Side-chain recognition between a nanobody and a DNA starvation/stationary phase protection protein

The target is a DNA starvation/stationary phase protection protein from Mycoplasmatota, or possibly one domain of it, and the binder is a nanobody. Every structure here is modeled and every verdict on binding is a prediction from the modeled interface, not a measurement.

Target sequence: MNQTIEALNRQVADFGVLYVKLHNYHWLVNGPQFYQLHMLFEKLYDETAERLDEIAERILQIGGVPLASLKEFLARTALLEARGNETPIEMINQTIYDFTTVNEGVRASLKTAQAEGDENTVDLLIGISRSLEKHLWMLGALEK

Starting design: EVQLVESGGGLVQAGGSLRLSCVASGITGGDLSMAWYRQPPGNERDWVATIIGDIILYADSVKGRFTVSRDNAKNTLYLQMNSLEPEDTATYYCWDVRTTIWGQGTLVTVSS

Backbone model:
């Protein structure tokens, strides 16, 4: 449980930073794809908030304490914050990269939870990974 | 520190082919997550292609003519450009998605 709690807190930090980053993109995106991307980034940050809450509450359920401040998120996250001047295609590329990075972290935490016999955390993380992979597939299809 | 060096640019006739390379130094572990951009003379920088994990994206203007690939063992990104047209004339840059660092560019000139 101790290693699982530590692993899940990395996801809390990543989803916390991603939430703000996707808001930045939602607010600042412009150009010919504005309507589509504006709505896409909103959908993604709403889902990000849901995942953040699920992981933080799972940490509490297994006796841990979730990271719960922006300073803690920035100290732990594998993600970089938005610069504030990204073009729409840079926003898309960063979203793909970040979702890939977060999914790699989710799958690593899944292995940790498996090793500790925490099947309910494994089930949660499988669902999150499946959702991230669906979004990656959809983002990749934008240009196919 | 990540540094990116492009090469392979030059003068080519319309219909011809070039292969650009971008060697990344200062990267440790993992797959390259990179993009190609180009800046035509007197114009703004345009995105060309991206490769992140198994996801590959192309700008509409280059689909079917350009192919991006990478060799993670050599930390090298490639852009194979076929069926070149004069409007492909530009300085081509590689860009690291994670660090947002640019290379210095390699000039491609396509003559009619």
């Amino acid at each position: 449980m101790n290693q699982t709690i530590e692993a899940l807190n990395r996801q809390v930090a990543d989803f916390g930073v991603l939430y703000v980053k996707l808001h930045n993109y939602h607010w600042l995106v412009n150009g010919p794809q504005f309507y589509q991307l504006h709505m896409l980034f909103e959908k993604l940050y709403d889902e990000t908030a849901e995942r953040l809450d699920e992981i933080a509450e799972r940490i509490l359920q297994i006796g841990g304490v979730p990271l719960a401040s922006l300073k803690e998120f920035l100290a732990r996250t594998a993600l970089l914050e938005a610069r504030g001047n990204e073009t729409p295609i840079e926003m898309i590329n960063q979203t793909i990269y970040d979702f890939t990075t977060v999914n790699e972290g989710v799958r690593a935490s899944l292995k940790t939870a498996q090793a500790e016999g925490d099947e309910n955390t494994v089930d949660l993380l499988i669902g999150i990974s499946r959702s991230l992979e669906k979004h990656l597939w959809m983002l990749g299809a934008l240009e196919k | 520190e990540v540094q990116l060096v492009e090469s392979g640019g030059g003068l080519v006739q319309a219909g011809g082919s070039l292969r650009l390379s971008c060697v990344a130094s200062g990267i440790t572990g993992g797959d390259l997550s990179m993009a190609w951009y180009r800046q035509p003379p007197g114009n703004e920088r345009d995105w060309v292609a991206t490769i992140i994990g198994d996801i590959i994206l192309y700008a509409d203007s280059v689909k079917g003519r350009f192919t991006v690939s990478r060799d993670n063992a050599k930390n090298t990104l490639y852009l194979q450009m076929n069926s070149l047209e004069p409007e492909d004339t530009a300085t081509y840059y590689c860009w690291d998605v994670r660090t947002t660092i640019w290379g210095q560019g390699t000039l491609v000139t396509v003559s009619s």

Residues are numbered sequentially along each chain, not by an antibody scheme. The starting design lies across the target helix that carries I89, E90, N93, Q94, I96 and Y97. In the binder's CDR2, T50 hydrogen-bonds to target N93, I52 rests on target N93, I96 and Y97, I55 spans target I96 and L136, and L57 covers target G140. In CDR3, W95 lies against target E90, V97 meets target N93 and Y97 and makes a backbone hydrogen bond to target Q94, R98 leans on target Y97, and T100 touches R83 in a target loop. S33 of CDR1 also meets target Y97. From the framework, W47 contacts target I89, and K63 forms a salt bridge with target E143.

1. The mutant I52G underperforms the starting design in silico by a wide margin. The isoleucine lies against target N93, I96 and Y97, and with glycine in its place the model finds no reliable binding position. Removing the side chain probably leaves a hollow in the middle of the interface. The starting design stays.

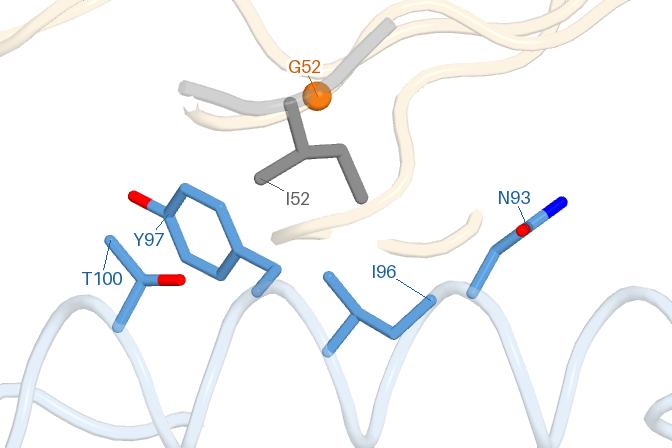
The I52G site, with the old side chain in gray, the new residue in orange and target N93, I96, Y97 and T100 in blue. Each close-up shows one of several predicted models, with close polar atoms joined by dashes; the description keeps to bonds found in a majority of the models.

2. T50S+L57F is computed to be strongly unfavorable, and the starting design is again kept. Serine lacks the methyl group of the threonine that sits on target N93, while phenylalanine brings a larger, flat group to the site facing target G140. Either could spoil a close fit, but the mutant cannot be placed with confidence, and the two effects cannot be separated.

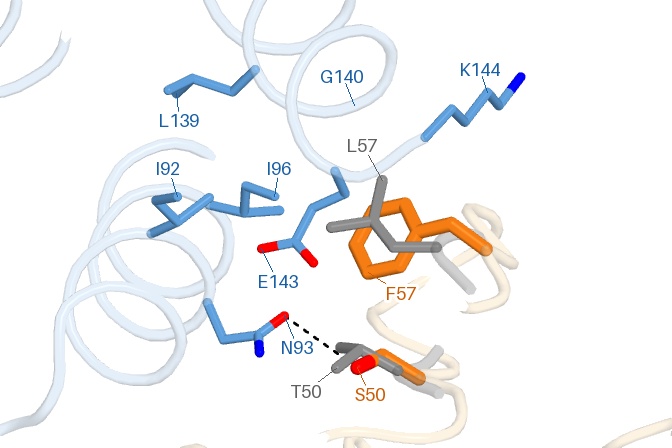
T50S+L57F, shown with target residues including N93, I96, G140 and E143.

3. By the score, S33Q+V97I is far inferior to the starting design. Both original residues touch target Y97, and binder V97 also engages target N93 and Q94. Both replacements are larger, so crowding around the tyrosine is plausible, although there is no dependable model of the complex to show it. Neither change is kept.

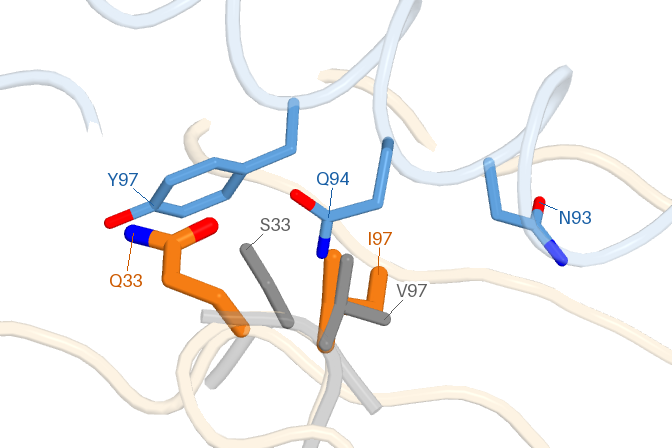
S33Q+V97I beside target N93, Q94 and Y97.

4. Y58N+T100Q outperforms the starting design in silico and becomes the best design so far. Where binder T100 simply rests on target R83, glutamine hydrogen-bonds to target R83 and E86 and also reaches target Q94. Binder position 58 stays peripheral, grazing target E143 before and K144 after. Elsewhere, binder W95 gains target N93 and binder R98 gains target L80, while binder I55 leaves target I96. A long amide that both donates and accepts hydrogen bonds suits a loop bearing both charges. That is a likely source of the gain, though neither change is tested alone.

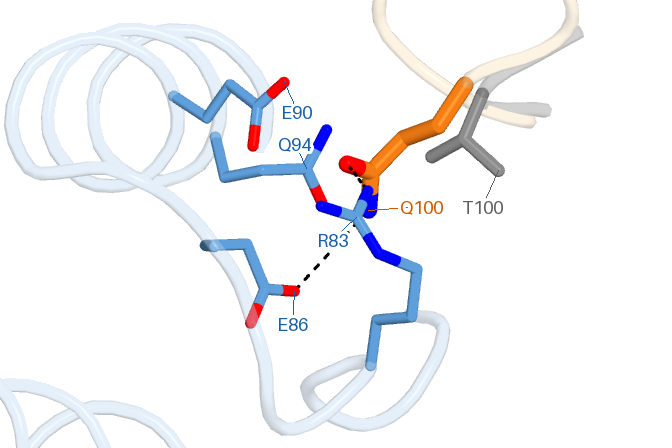
The binder's T100Q change, with target R83, E86, E90 and Q94.

5. Against this new best design, I55W+V97T underperforms heavily in silico and is dropped. Tryptophan puts a bulky ring system where isoleucine meets target L136. Threonine keeps the shape of valine but introduces a hydroxyl where a nonpolar side chain lies on target N93 and Y97. No trustworthy binding arrangement emerges, so excess bulk and misplaced polarity both remain possible causes.

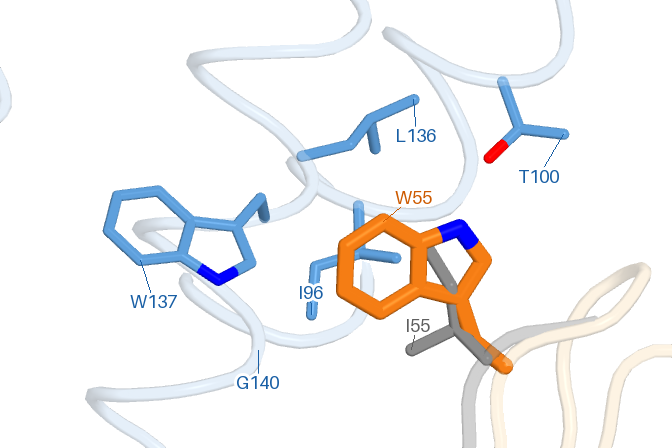
I55W with target I96, T100, L136, W137 and G140.

6. The single change G29S is computed to be favorable and is carried forward. Neither glycine nor serine at this CDR1 position keeps a lasting contact with the target, so the contacts do not explain the gain. Serine allows fewer backbone conformations and might steady the loop, but that is conjecture.

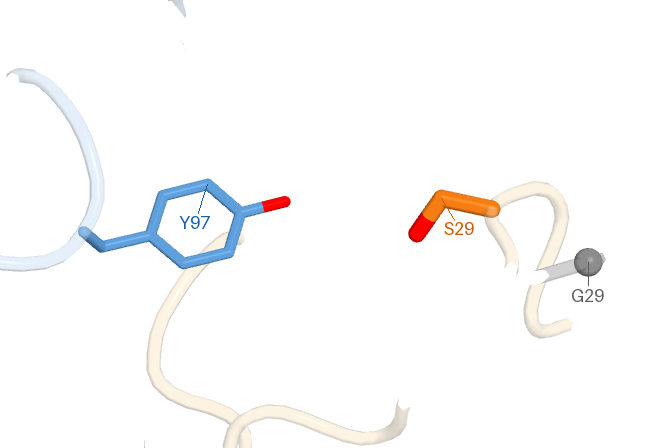
G29S, with target Y97 in view.

7. D54G is inferior by the score to the best design so far, so aspartate stays. This CDR2 position has no persistent target partner before or after, and again the contacts offer no explanation. Glycine might loosen the turn that presents binder I52 and I55.

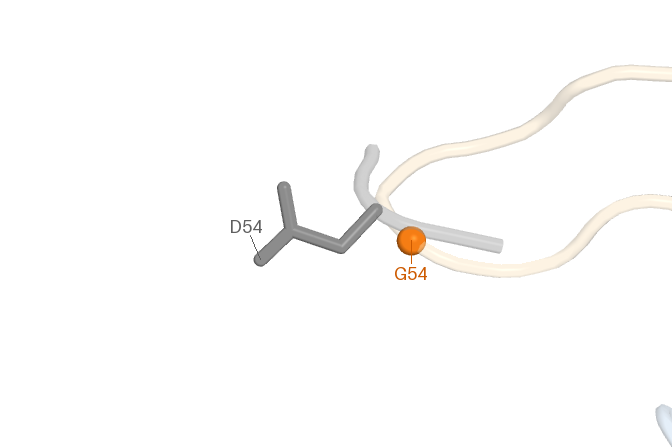
D54G, with no target residue near enough to be drawn.

8. R98V is computed to be highly unfavorable. The binder's arginine spans target L80 and Y97, whereas valine keeps only Y97, and binder Q100 also loses its contact with target Q94. Arginine offers a long hydrocarbon stem and a flat guanidinium group as packing surfaces, and a short, branched residue probably cannot cover the same ground. Arginine is retained.

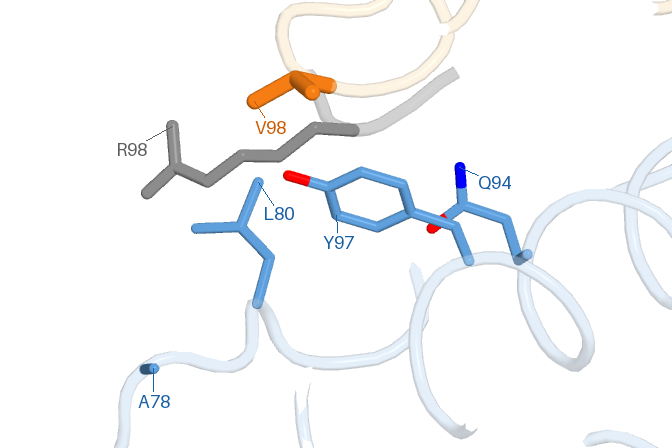
R98V with target A78, L80, Q94 and Y97.

9. In silico, S33M greatly underperforms the best design so far and is set aside. The small serine fits against target Y97, while the methionine mutant has no well-defined position on the target. Methionine often packs well on aromatic rings, so the likelier problem is lack of room. This reading also fits S33Q+V97I, which enlarges the same side chain.

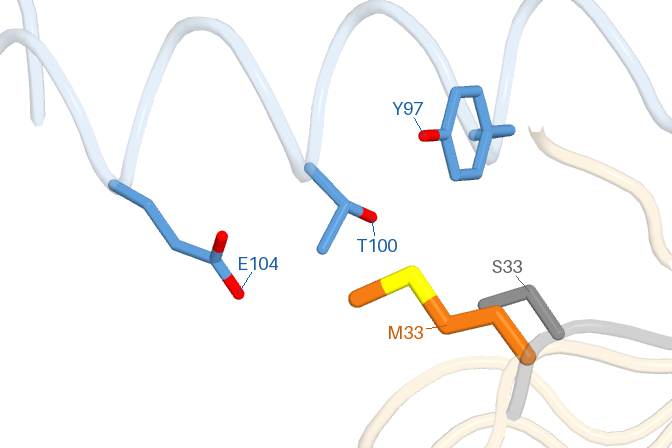
S33M near target Y97, T100 and E104.

10. The pair T50S+R98V is far inferior by the score and is not adopted. Serine preserves the hydrogen bond to target N93 but gives up threonine's packing there, and valine again fails to reach target L80. Binder W95 and V97 both lose target N93, and the backbone hydrogen bond from V97 to target Q94 disappears, although binder I55 regains target I96. Because R98V is very costly alone, the price of T50S remains uncertain.

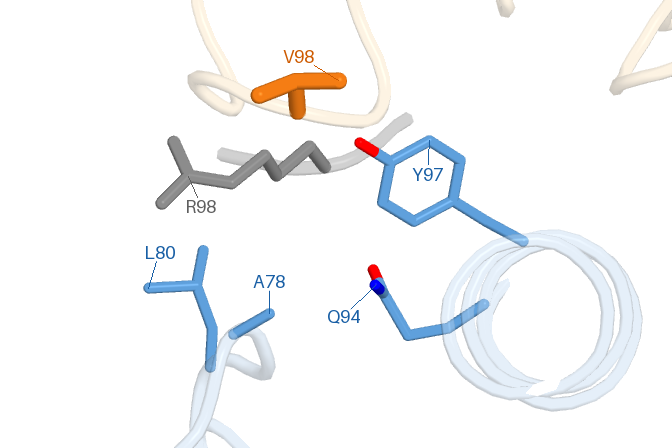
The R98V change of T50S+R98V, with target A78, L80, Q94 and Y97.

11. R98N underperforms in silico, though less severely than R98V. Asparagine stays against target Y97 and adds a hydrogen bond to it, but loses the arginine's contact with target L80. The new bond may soften the loss. Both shorter replacements miss that leucine, which suggests that reach matters here, and binder R98 remains.

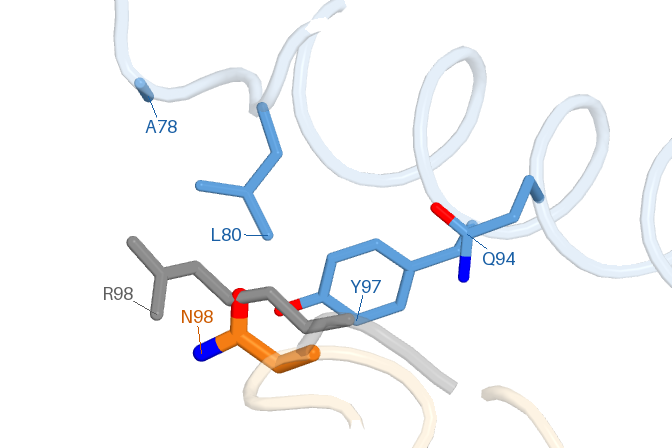
R98N alongside target A78, L80, Q94 and Y97.

12. A59S+Q100K is computed to be markedly unfavorable, leaving the best design so far unchanged. Binder position 59 only brushes target K144 with either residue. Lysine at binder position 100 forms a salt bridge with target E86, but it also sets a positive charge beside target R83, to which glutamine hydrogen-bonds. Binder W95 loses target N93 and binder R98 loses target L80, while binder I55 recovers target I96. Repulsion probably outweighs the new ion pair, although a contribution from A59S cannot be excluded.

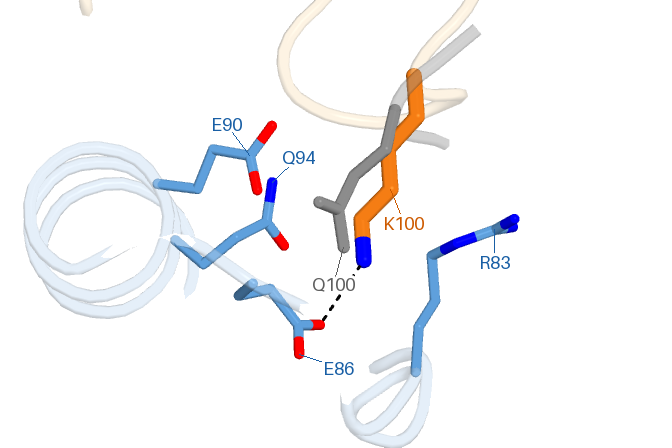
Q100K among target R83, E86, E90 and Q94.

13. W95K is superior by the score and joins the best design so far. Tryptophan lies against target E90 and N93, and lysine trades that packing for a salt bridge with E90. Contacts also shift at the target's C-terminus, where binder W47 and L57 move from target K144 to E143 and binder D60 loses a backbone hydrogen bond with K144. Binder I55 once more touches target I96. The glutamate appears better served by an opposite charge than by a large aromatic surface, though the rearrangement may contribute too.

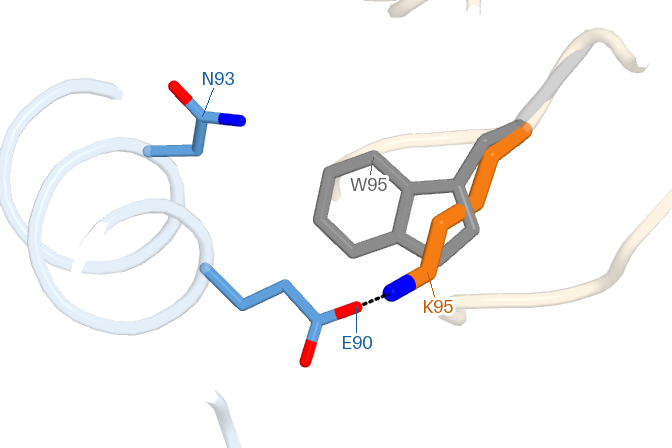
W95K with target E90 and N93.

14. I52L+I56P underperforms sharply in silico and is discarded. Leucine has the volume of isoleucine but branches differently, which may disturb the fit on target N93, I96 and Y97. Binder I56 makes only glancing contact with target G140, yet proline there removes a backbone hydrogen-bond donor and could distort CDR2. The mutant's placement is too uncertain to reveal new contacts, and neither change can be singled out.

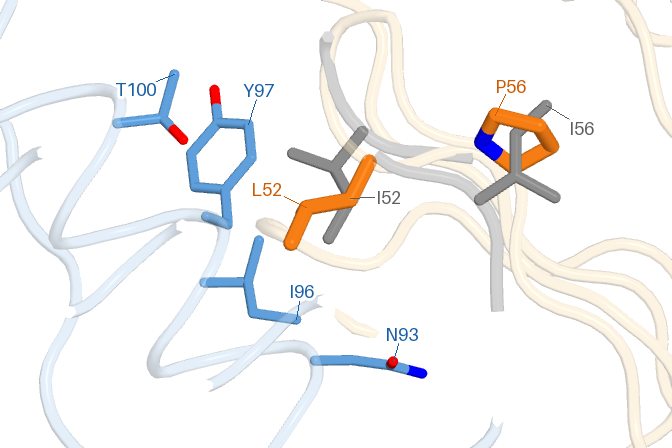
I52L+I56P laid onto the earlier design's pose, with target N93, I96, Y97 and T100.

15. V97M is computed to be unfavorable, and valine is kept. Methionine still lies on target N93 and Y97, but the backbone hydrogen bond to target Q94 is lost. Binder I52 exchanges target N93 for target T100, binder R98 leaves target L80, and binder N58 loses its backbone bond with target E143. A new hydrogen bond from binder Q100 to target Q94 apparently does not compensate. The longer side chain may nudge the whole binder out of register.

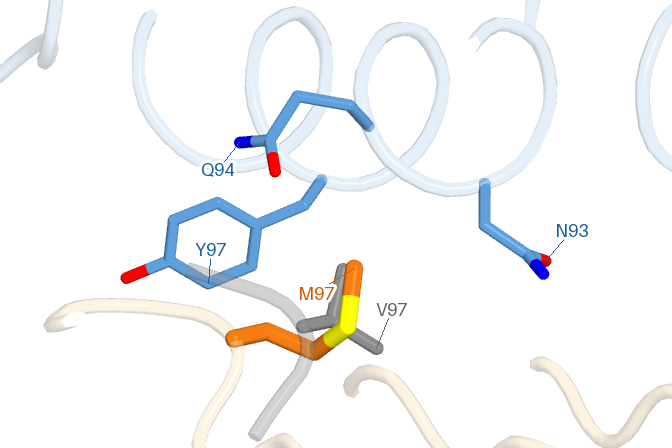
V97M with target N93, Q94 and Y97.

The best design overall carries G29S+Y58N+W95K+T100Q. It far outperforms the starting design in silico, and its interface is predicted with confidence.

Final design: EVQLVESGGGLVQAGGSLRLSCVASGITSGDLSMAWYRQPPGNERDWVATIIGDIILNADSVKGRFTVSRDNAKNTLYLQMNSLEPEDTATYYCKDVRTQIWGQGTLVTVSS

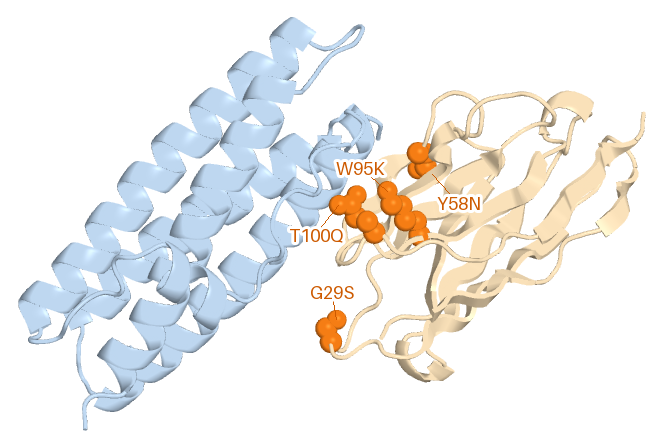
The whole final complex, with the target in pale blue, the binder in pale orange and the side chains that differ from the start as orange spheres.

The predictions favor a binder that fits closely around target N93, I96 and Y97. That fit comes from a small S33, a hydrogen-bonding T50 and the branched nonpolar I52 and V97, with V97 also bonded through the backbone to target Q94. Binder W47, I55 and L57 extend the nonpolar cover to target I89, L136 and G140.

Around this center, the predictions favor long polar side chains matched to their surroundings. Binder K95 pairs with target E90, which also takes a hydrogen bond from binder Y37. Binder R98 stretches across target Y97 and L80 and hydrogen-bonds to the backbone of target A78, while the neutral Q100 lies against the oppositely charged target R83 and E86. Away from the contacts, binder S29 and D54 are each preferred to glycine.

The single changes argue against removing the side chain at binder position 52, shortening it at 98, or putting methionine at 33 or 97. Paired changes add weaker warnings against large aromatics at binder positions 55 and 57, proline at 56, and a positive charge at 100 beside target R83.